The starting design is an antibody Fv that sits across the helices and strands of its target, a cytosolic fatty-acid binding protein domain from Didymodactylos carnosus. Every structure here is modelled, and every effect on binding is a computer's judgement of the predicted interface, not a measurement.

Target: MASSRDSEVEKLKGTWDYIDGENFDDFMKELVEFNETRADGAEVKGTITFSNGRWVHKAVDKDGKVAMVERYIDEKGQQQVVMTCGKVTAKRWYKRV

Starting design: VH: QVQLKQSGAELVRPGASVKLSCKASGYAFNFYYMNWLKKRPGQGLEWIARILPYNGKVYYNENFKDKATLTAEKSSSNVYMQLSSLTSEDSAVYFCARGDLLSFFLYEPGMDVWGTGTTVTVSS VL: DIVMTQSQKFMSTSGGDRVSITCKTSQNVGLYVAWFQQKPGQSPKLLIYSASNRYTGVSDRFTGSGSGTEFIFTISYAQSEDLADYFCHQSTQKSMTFGAGTKLELK

The two are predicted to dock like this:
């Protein structure tokens, strides 16, 4: 029997159609600054975790700025993608095809 | 639908310059990188540079710093690449391809939409 | 620059067989490898990203695996529409590089 953790990660895979999102422009403005730090060669420390049905890829630059993408399946079966950079959070959500 | 339409083929003389265009539609143009890439027969793709239309900043491959110049026009959703001092080595197909700012994060696609390509022929 | 090496320039298929293409990198690139298909006269199409994730609309006949410095792209049941160039790509930090490609041909 596959572990519940392996089964939960597998649920994020497949084909997903975009439904909608919010606050994307403000998040992208913040993310530009984060990416420009990477472009000058500064190291960004990244971690990937999975717990409580949430897959999280977190990156922290040397100044402590956080950029993060979280993915989970909600109670409607939709994939929620929560994106954070600094103090700005955006969301997108998708339905399985 | 997301599309990148590139300008038509160019036949040019050595020493001249050429300006190629890539028109984007169907997505938030300002917040995706636009990459330019070179493909010569029998060789792999070479990345030339990328521009972020939002702020106009360009990141060049060192090998193309003195060859290519990228600009973006937000009002028309166009990105341009000028190639200068053309030689036979510049004869190639040139592609534009959008790039996601989120591509550092695993499971985010990178260059997912490509233009149709523009053939540049530098005649001797 | 990170060198992407595809040791086979050409591969042949009779149709219906399994085809595997290897890409080796000169430096550790984690999982940040993508695979593209390009047919003559067409633009490249993204098939696989993040080493093993299929892009939207891509057949499950295409799979990718590997990490670090060695990556494998596999077509489980090669078909005539799969005759194309296949190349790996990495994108880390300042620049990006591509493999020279492997041309899949009909035997």
């Amino acid at each position: 029997m596959a572990s519940s953790r392996d089964s939960e990660v597998e649920k994020l895979k497949g084909t997903w159609d975009y439904i909608d999102g919010e606050n994307f422009d403000d998040f992208m403005k913040e993310l530009v600054e984060f990416n420009e730090t990477r472009a000058d060669g500064a190291e960004v420390k990244g971690t990937i975790t999975f717990s409580n049905g949430r897959w999280v890829h977190k990156a922290v630059d040397k100044d402590g700025k956080v950029a993060m993408v979280e993915r989970y399946i909600d109670e409607k079966g939709q994939q929620q993608v929560v994106m954070t950079c600094g103090k700005v959070t955006a969301k997108r959500w998708y339905k399985r095809v | 639908q997301v599309q990148l339409k590139q300008s038509g083929a160019e036949l040019v003389r050595p020493g001249a310059s050429v300006k190629l265009s890539c028109k984007a539609s169907g997505y938030a143009f300002n917040f995706y990188y636009m990459n330019w890439l070179k493909k010569r027969p029998g060789q792999g793709l070479e990345w030339i540079a990328r521009i972020l239309p939002y702020n106009g900043k360009v990141y060049y491959n060192e090998n193309f710093k003195d060859k290519a110049t990228l600009t973006a026009e937000k009002s028309s959703s166009n990105v341009y690449m000028q190639l200068s001092s053309l030689t036979s080595e510049d004869s190639a197909v040139y592609f534009c391809a959008r790039g996601d700012l989120l591509s550092f994060f695993l499971y985010e696609p990178g260059m997912d939409v490509w233009g149709t390509g523009t053939t540049v022929t530098v005649s001797s | 620059d990170i060198v992407m090496t595809q040791s086979q320039k050409f591969m042949s298929t009779s149709g219906g067989d399994r085809v595997s293409i290897t890409c080796k990198t000169s430096q550790n690139v984690g999982l940040y490898v993508a695979w593209f298909q390009q047919k003559p006269g067409q633009s490249p199409k993204l098939l696989i990203y993040s080493a093993s994730n299929r892009y939207t609309g891509v057949s499950d006949r295409f799979t990718g695996s590997g990490s670090g410095t060695e990556f494998i792209f596999t077509i489980s049941y090669a078909q005539s529409e799969d005759l194309a160039d296949y190349f790996c790509h990495q994108s880390t930090q300042k620049s990006m590089t591509f493999g020279a490609g492997t041309k899949l041909e009909l035997k």

Numbering runs sequentially along each chain. Antibody residues are marked heavy or light, and all others belong to the target.

Heavy CDR-H1 and CDR-H2 face the helices, with heavy Phe31, Leu52 and Tyr54 against the stretch from Asp25 to Val32, and heavy Asn55 and Lys57 at Glu36. In CDR-H3, heavy Leu101 and Leu102 also meet the helices, while heavy Phe104 through Glu108 reach over to the strands. This design is the current lead until a mutant beats it.

What happens on changing heavy leucine 101 to isoleucine and heavy phenylalanine 105 to serine? The leucine rests on Met28 and Val32, its backbone hydrogen-bonded to Asn35, and the phenylalanine covers His57, Ala67, Met68 and Val69. The mutant comes out far behind in the prediction. The pose shifts, heavy Ile101 meets Phe24, Met28 and Leu31, and heavy Ser105 keeps only His57 and Val69. Lost hydrophobic cover is a likely cause, though either change could contribute.

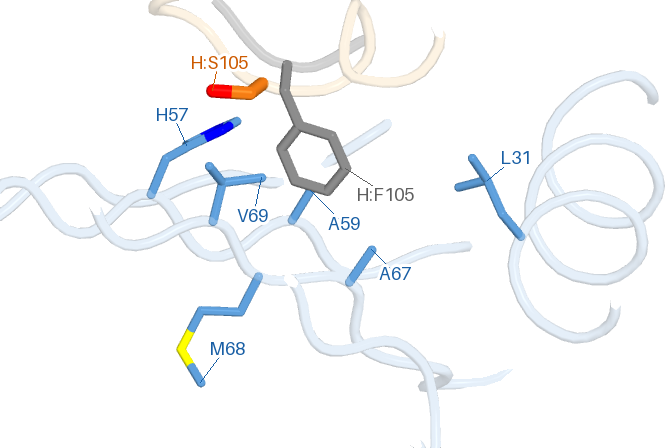
Heavy phenylalanine 105 to serine near the target's His57, Ala67, Met68 and Val69, with the old side chain gray, the new one orange and target residues blue. Here and below, any dashes link polar atoms that lie close in one sampled model; the discussion ignores those that don't recur across predictions.

How about heavy tyrosine 59 to aspartate, where the ring only grazes Glu36 and Ala39? The predicted effect is neutral, and the lead stays. The aspartate makes no lasting contact, and small gains elsewhere accompany small losses. The tyrosine was probably contributing little.

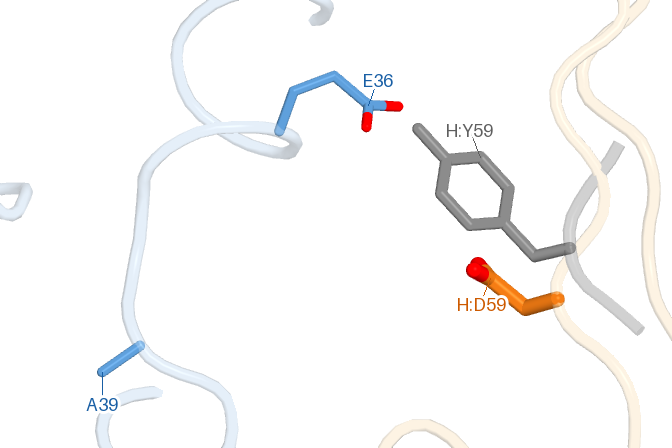
Heavy tyrosine 59 to aspartate beside the target's Glu36 and Ala39.

What does heavy phenylalanine 105 to leucine do on its own, at the patch formed by His57, Ala67, Met68 and Val69? It underperforms in silico. Leucine holds His57 and Ala67 but lets go of the rest, and the backbone hydrogen bonds from heavy Leu101 to Asn35 and heavy Leu106 to His57 disappear. Being hydrophobic seems insufficient here, perhaps because a broad, flat ring covers the strands better.

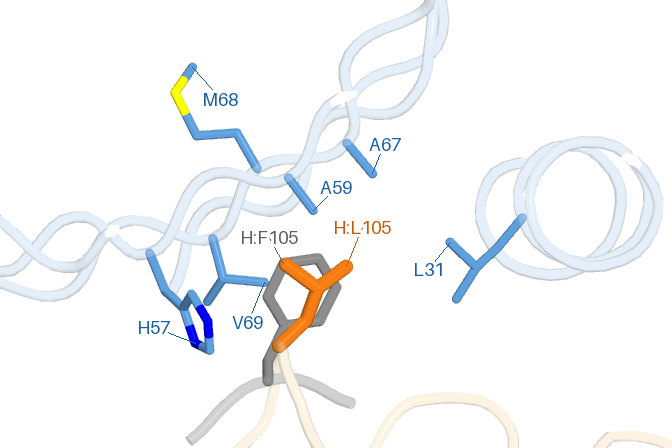
Heavy phenylalanine 105 to leucine against the target's His57, Ala67, Met68 and Val69.

And if heavy phenylalanine 105 to leucine, on those same strands, is paired with heavy lysine 57 to asparagine, where the lysine forms a salt bridge with Glu36? The pair comes out behind in the prediction. Heavy Asn57 still hydrogen-bonds to Glu36, while heavy Leu105 retains only a backbone hydrogen bond to His57. The leucine alone fared similarly, so the missing salt bridge need not be the cause.

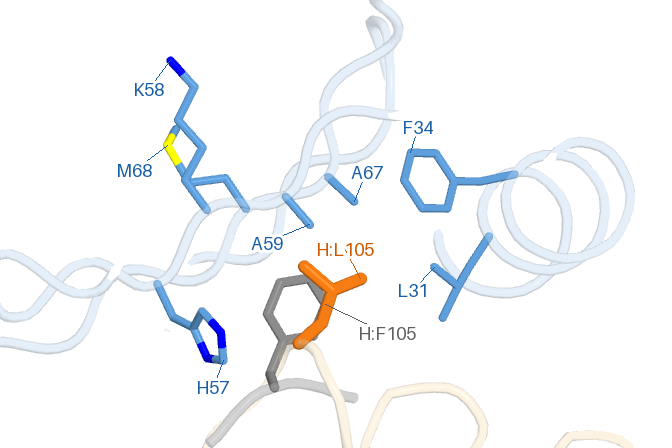
Heavy phenylalanine 105 to leucine near the target's His57, Ala59 and Ala67.

What follows from heavy tyrosine 33 to phenylalanine, at a site that brushes Asn35, together with heavy phenylalanine 105 to isoleucine on the patch around His57? The predicted effect is strongly negative. No reliable pose emerges, so there are no contacts to read. Losing the ring at heavy 105 is a plausible cause, but the lost tyrosine hydroxyl may matter too.

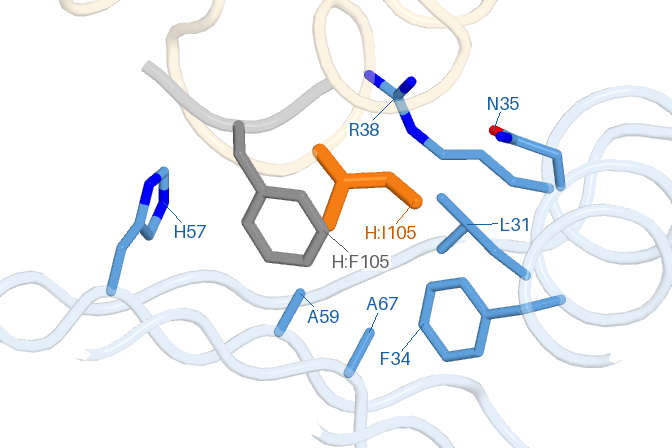
Heavy phenylalanine 105 to isoleucine among the target's Leu31, His57, Ala59 and Ala67.

How does heavy phenylalanine 105 to asparagine fare, bringing an amide to the spot between His57 and Val69? It underperforms badly in silico, and the model cannot place the antibody with confidence. This lone change suggests that a small polar group is a poor substitute for a ring on this largely nonpolar surface.

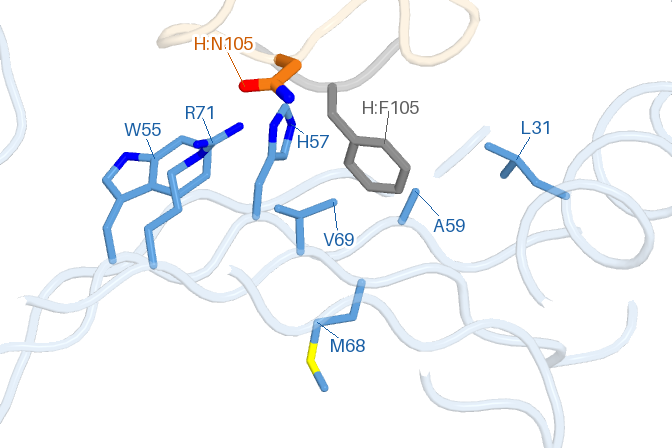
Heavy phenylalanine 105 to asparagine near the target's His57, Met68 and Val69.

Suppose the changes are heavy asparagine 55 to arginine, at a hydrogen bond to Glu36, and heavy leucine 101 to serine, against Met28 and Val32: what then? The mutant falls far behind in the prediction, with no dependable pose. Arginine could in principle pair with a glutamate, but its bulk or the loss of leucine's nonpolar surface may outweigh that.

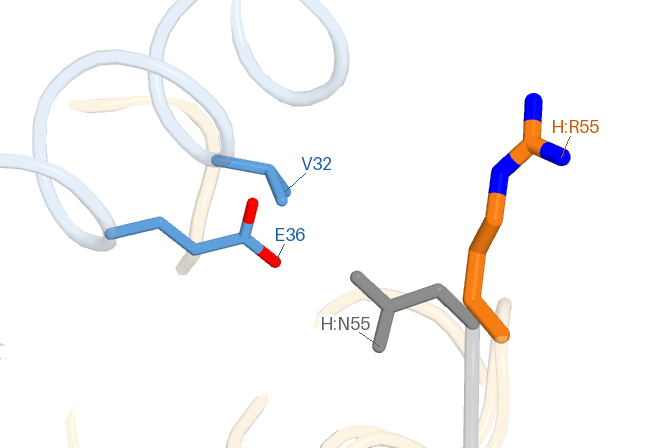
Heavy asparagine 55 to arginine, with the mutant laid onto the earlier design's pose near the target's Val32 and Glu36.

What of heavy phenylalanine 31 to leucine with light tyrosine 32 to valine? The phenylalanine lies on Asp25, Met28 and Lys29, and the tyrosine just reaches His57. The predicted effect is negative. Heavy Leu31 keeps Met28 and Lys29, light Val32 has no stable contact, and heavy Tyr54 leaves Lys29. Thinner packing may be responsible, though new hydrogen bonds appear elsewhere and neither change is isolated.

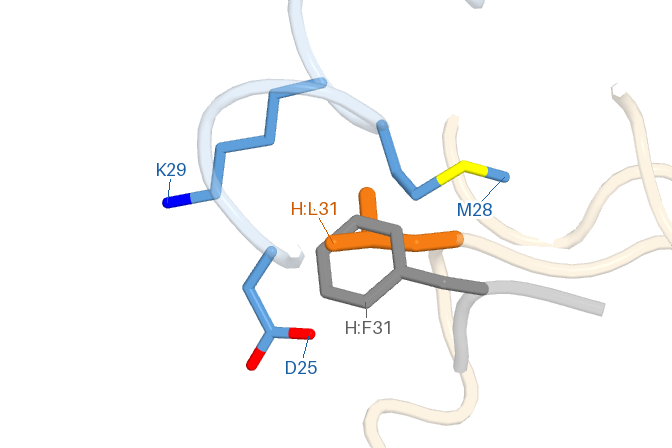
Heavy phenylalanine 31 to leucine beside the target's Asp25, Met28 and Lys29.

Where does heavy phenylalanine 105 to leucine, on the His57 patch, lead when joined by heavy leucine 106 to histidine? Heavy Leu106 nestles against Ile48 and Trp55, its backbone bonded to His57. In silico the mutant underperforms severely and has no trustworthy pose. The change at heavy 105 cost less alone, so histidine probably adds harm by putting a polar ring against hydrophobic neighbours.

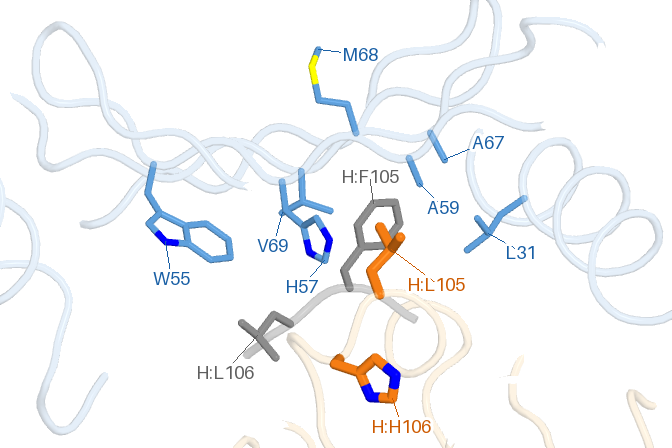
Heavy phenylalanine 105 to leucine and heavy leucine 106 to histidine near the target's Trp55, His57 and Val69.

What comes of heavy arginine 50 to phenylalanine, a position with no steady contact, and heavy tyrosine 54 to phenylalanine, which leans on Lys29? The mutant comes out behind in the prediction. Heavy Phe50 remains out of contact, heavy Phe54 touches both Lys29 and Val32, and heavy Leu101 loses its backbone bond to Asn35. These contacts do not clearly explain the result.

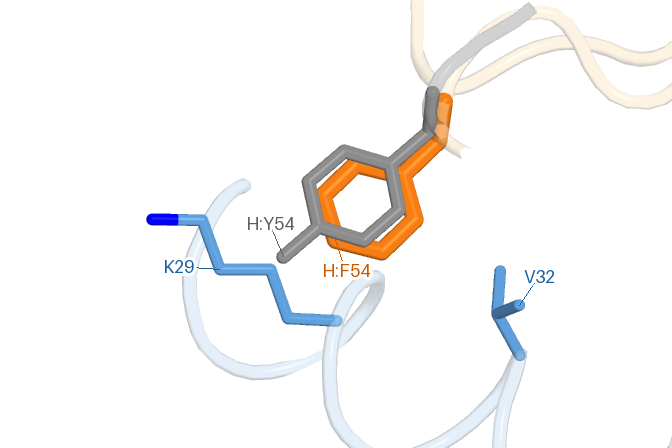
Heavy tyrosine 54 to phenylalanine beside the target's Lys29 and Val32.

How do heavy asparagine 55 to glutamate, at the hydrogen bond to Glu36, and heavy leucine 106 to alanine, against Ile48 and Trp55, work together? Their predicted effect is sharply negative, and the pose becomes uncertain. The glutamate may repel Glu36, the alanine may leave a hydrophobic gap, or both.

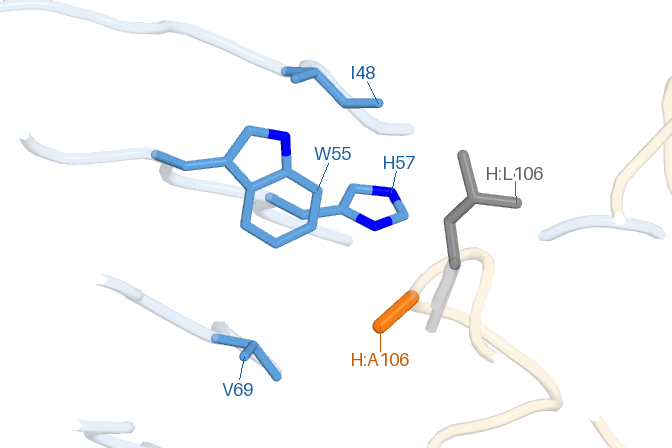
Heavy leucine 106 to alanine near the target's Ile48, Trp55 and His57.

What about heavy phenylalanine 31 to threonine, over Asp25, Met28 and Lys29, plus heavy tyrosine 59 to arginine, on the fringe of Glu36 and Ala39? This mutant outperforms in silico and becomes the current lead, carrying both changes forward. Heavy Thr31 touches only Met28, but heavy Arg59 forms salt bridges with Glu36 and Asp40 and rests on Ala39. Heavy Tyr33 also gains a hydrogen bond to Asn35. A long positive side chain plausibly suits this acidic spot, although the threonine's share is unknown.

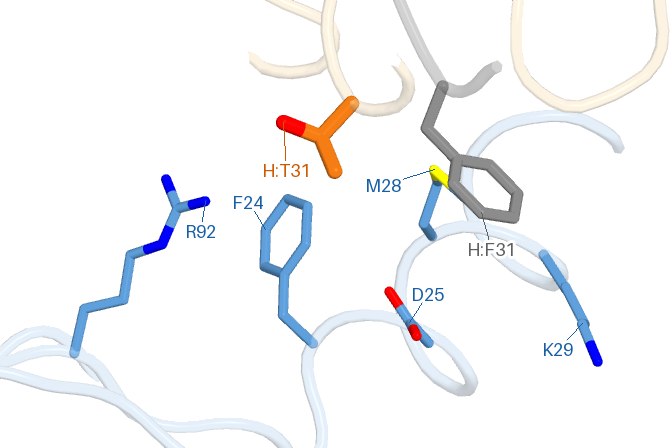
Heavy phenylalanine 31 to threonine near the target's Asp25, Met28 and Lys29.

How does this lead respond to heavy tyrosine 54 to histidine and heavy leucine 106 to isoleucine? The tyrosine now lies on Met28 and Lys29, hydrogen-bonding to the latter, and the leucine meets Ile48 and His57, still bonded to His57 through its backbone. The mutant trails by a wide margin in the prediction. With no convincing pose, the cause stays open between the smaller ring and the reshaped aliphatic side chain.

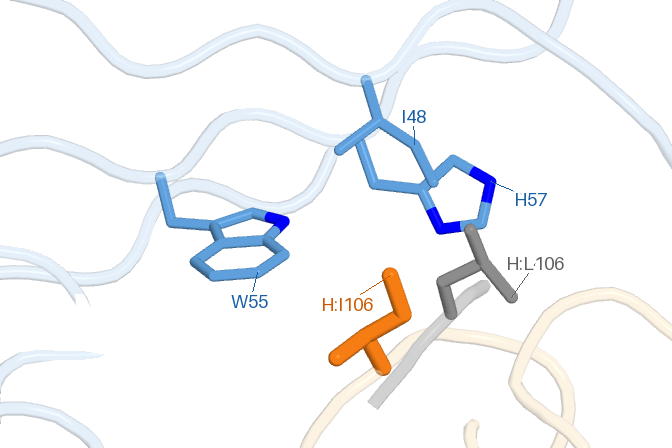
Heavy leucine 106 to isoleucine near the target's Ile48, Trp55 and His57.

What results from heavy tyrosine 107 to glutamine, where the ring rests on Trp55, and light arginine 54 to leucine, which has no regular partner? The predicted effect is positive, and both changes enter the current lead. The pose shifts, bringing heavy Gln107 to Val81, while light Leu54 stays out of contact. Heavy Tyr54 trades Lys29 for Val32 and a hydrogen bond to Glu33, and heavy Arg59 loses Ala39 and Asp40. The new seating may be what helps, but the contacts give no clear reason.

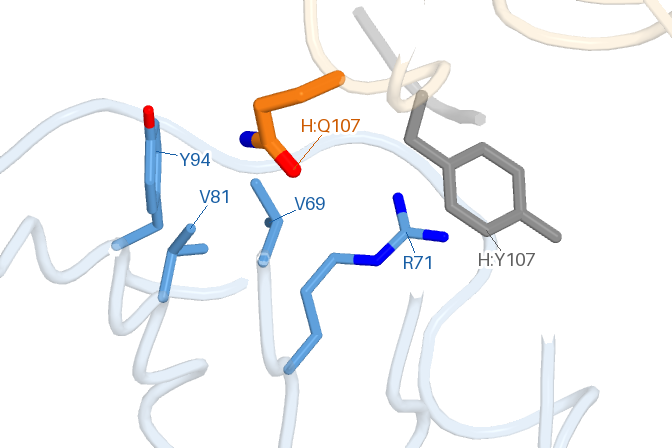
Heavy tyrosine 107 to glutamine, with the old binder laid onto the new pose near the target's Val69, Arg71 and Val81.

In this pose, what do heavy threonine 31 to leucine and heavy phenylalanine 105 to leucine do? The threonine touches Met28 and Val32, and the phenylalanine spans His57, Ala59, Ala67, Met68 and Val69. The mutant underperforms heavily in silico and finds no settled pose. That fits the earlier losses on removing this ring, though heavy Leu31 may add to it.

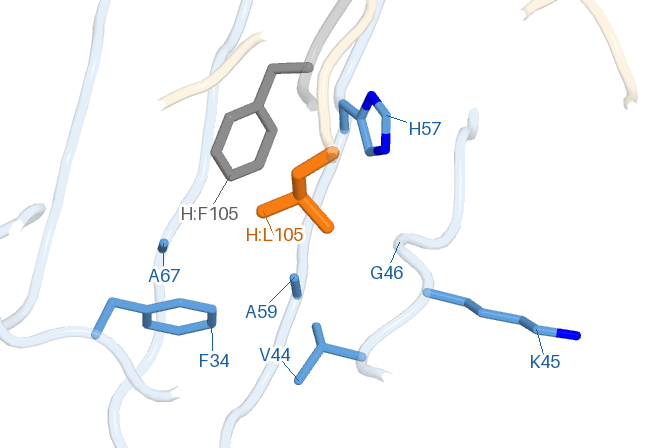
Heavy phenylalanine 105 to leucine, with the mutant laid onto the earlier design's pose near the target's His57, Ala59 and Ala67.

What is the effect of heavy glutamate 108 to tyrosine, given that the glutamate now forms a salt bridge with Arg92? The mutant comes out ahead in the prediction and becomes the current lead. The ring lies against Val69 and Arg71 as the pose shifts again. Heavy Arg59 regains Ala39 and Asp40, and heavy Leu101 its backbone bond to Asn35, while heavy Tyr54 leaves Val32 and Glu33. This change is isolated, and suggests that a ring covering valine and the flat face of arginine serves better here than a charge pair.

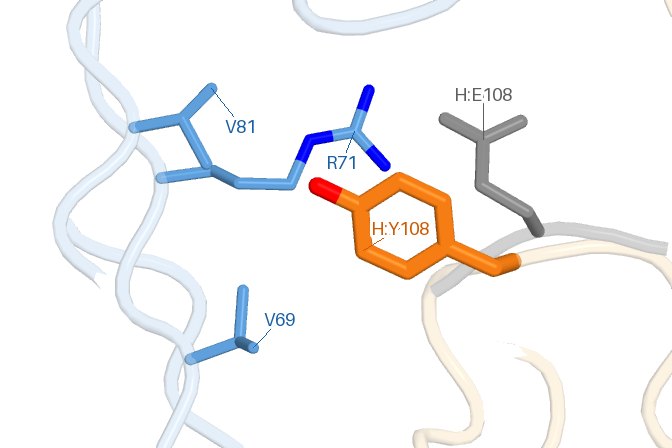
Heavy glutamate 108 to tyrosine, with the old binder laid onto the new pose near the target's Val69, Arg71 and Val81.

And heavy leucine 106 to valine, against Ile48 and His57, with light glutamine 93 to aspartate, against Arg38? The mutant comes out about level in the prediction, so neither change is kept. Heavy Val106 preserves the packing and the backbone bond to His57, and light Asp93 adds a salt bridge to Arg38. However, heavy Gln107 loses its backbone bond to Arg71, and light Asn53 leaves Lys13. Gains and losses may cancel.

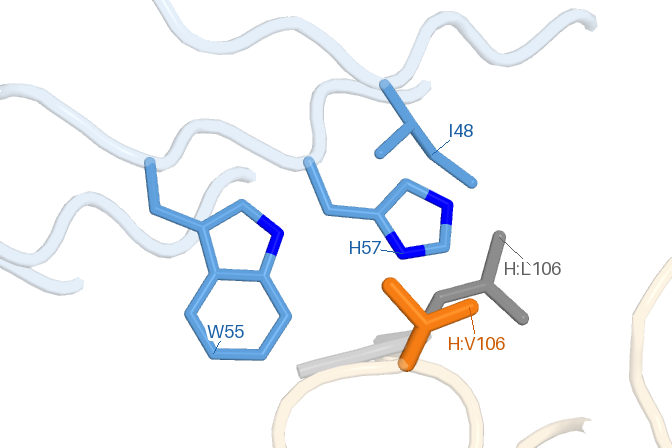
Heavy leucine 106 to valine near the target's Ile48, Trp55 and His57.

The best design overall carries heavy Thr31, Arg59, Gln107 and Tyr108 with light Leu54. It comes out far ahead of the start in the prediction, with a confidently modelled interface.

Final design: VH: QVQLKQSGAELVRPGASVKLSCKASGYAFNTYYMNWLKKRPGQGLEWIARILPYNGKVRYNENFKDKATLTAEKSSSNVYMQLSSLTSEDSAVYFCARGDLLSFFLQYPGMDVWGTGTTVTVSS VL: DIVMTQSQKFMSTSGGDRVSITCKTSQNVGLYVAWFQQKPGQSPKLLIYSASNLYTGVSDRFTGSGSGTEFIFTISYAQSEDLADYFCHQSTQKSMTFGAGTKLELK

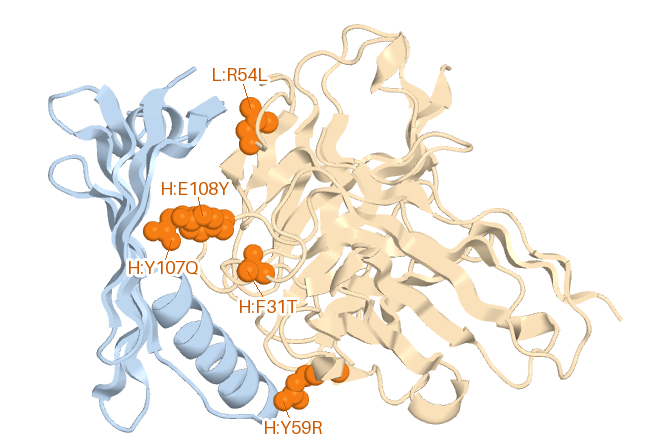
The whole final complex, with the target pale blue, the binder pale orange and side chains that differ from the start as orange spheres.

The predictions favor a CDR-H3 that joins the target's helices to its strands. Phenylalanine at heavy 105, over His57 and Ala67 through Val69, is the clearest preference. Around it, the best design has leucines at heavy 101 and 102 on the helices, heavy Phe104 at Arg38, Val44 and Ala59, and an aliphatic residue at heavy 106 against Ile48, where valine also appears tolerable. Tyrosine is favored at heavy 108, and neighbouring heavy Gln107 hydrogen-bonds to the backbone of Trp55 and Val69. Facing Glu36 and Asp40, positive side chains appear to fit, notably heavy Arg59, supported at Glu36 by heavy Arg50 and Lys57.

The predictions argue against smaller or polar replacements at heavy 105. More tentatively, since these changes came in pairs, they discourage serine or isoleucine at heavy 101, histidine, alanine or isoleucine at heavy 106, and replacing heavy Tyr54 or Asn55.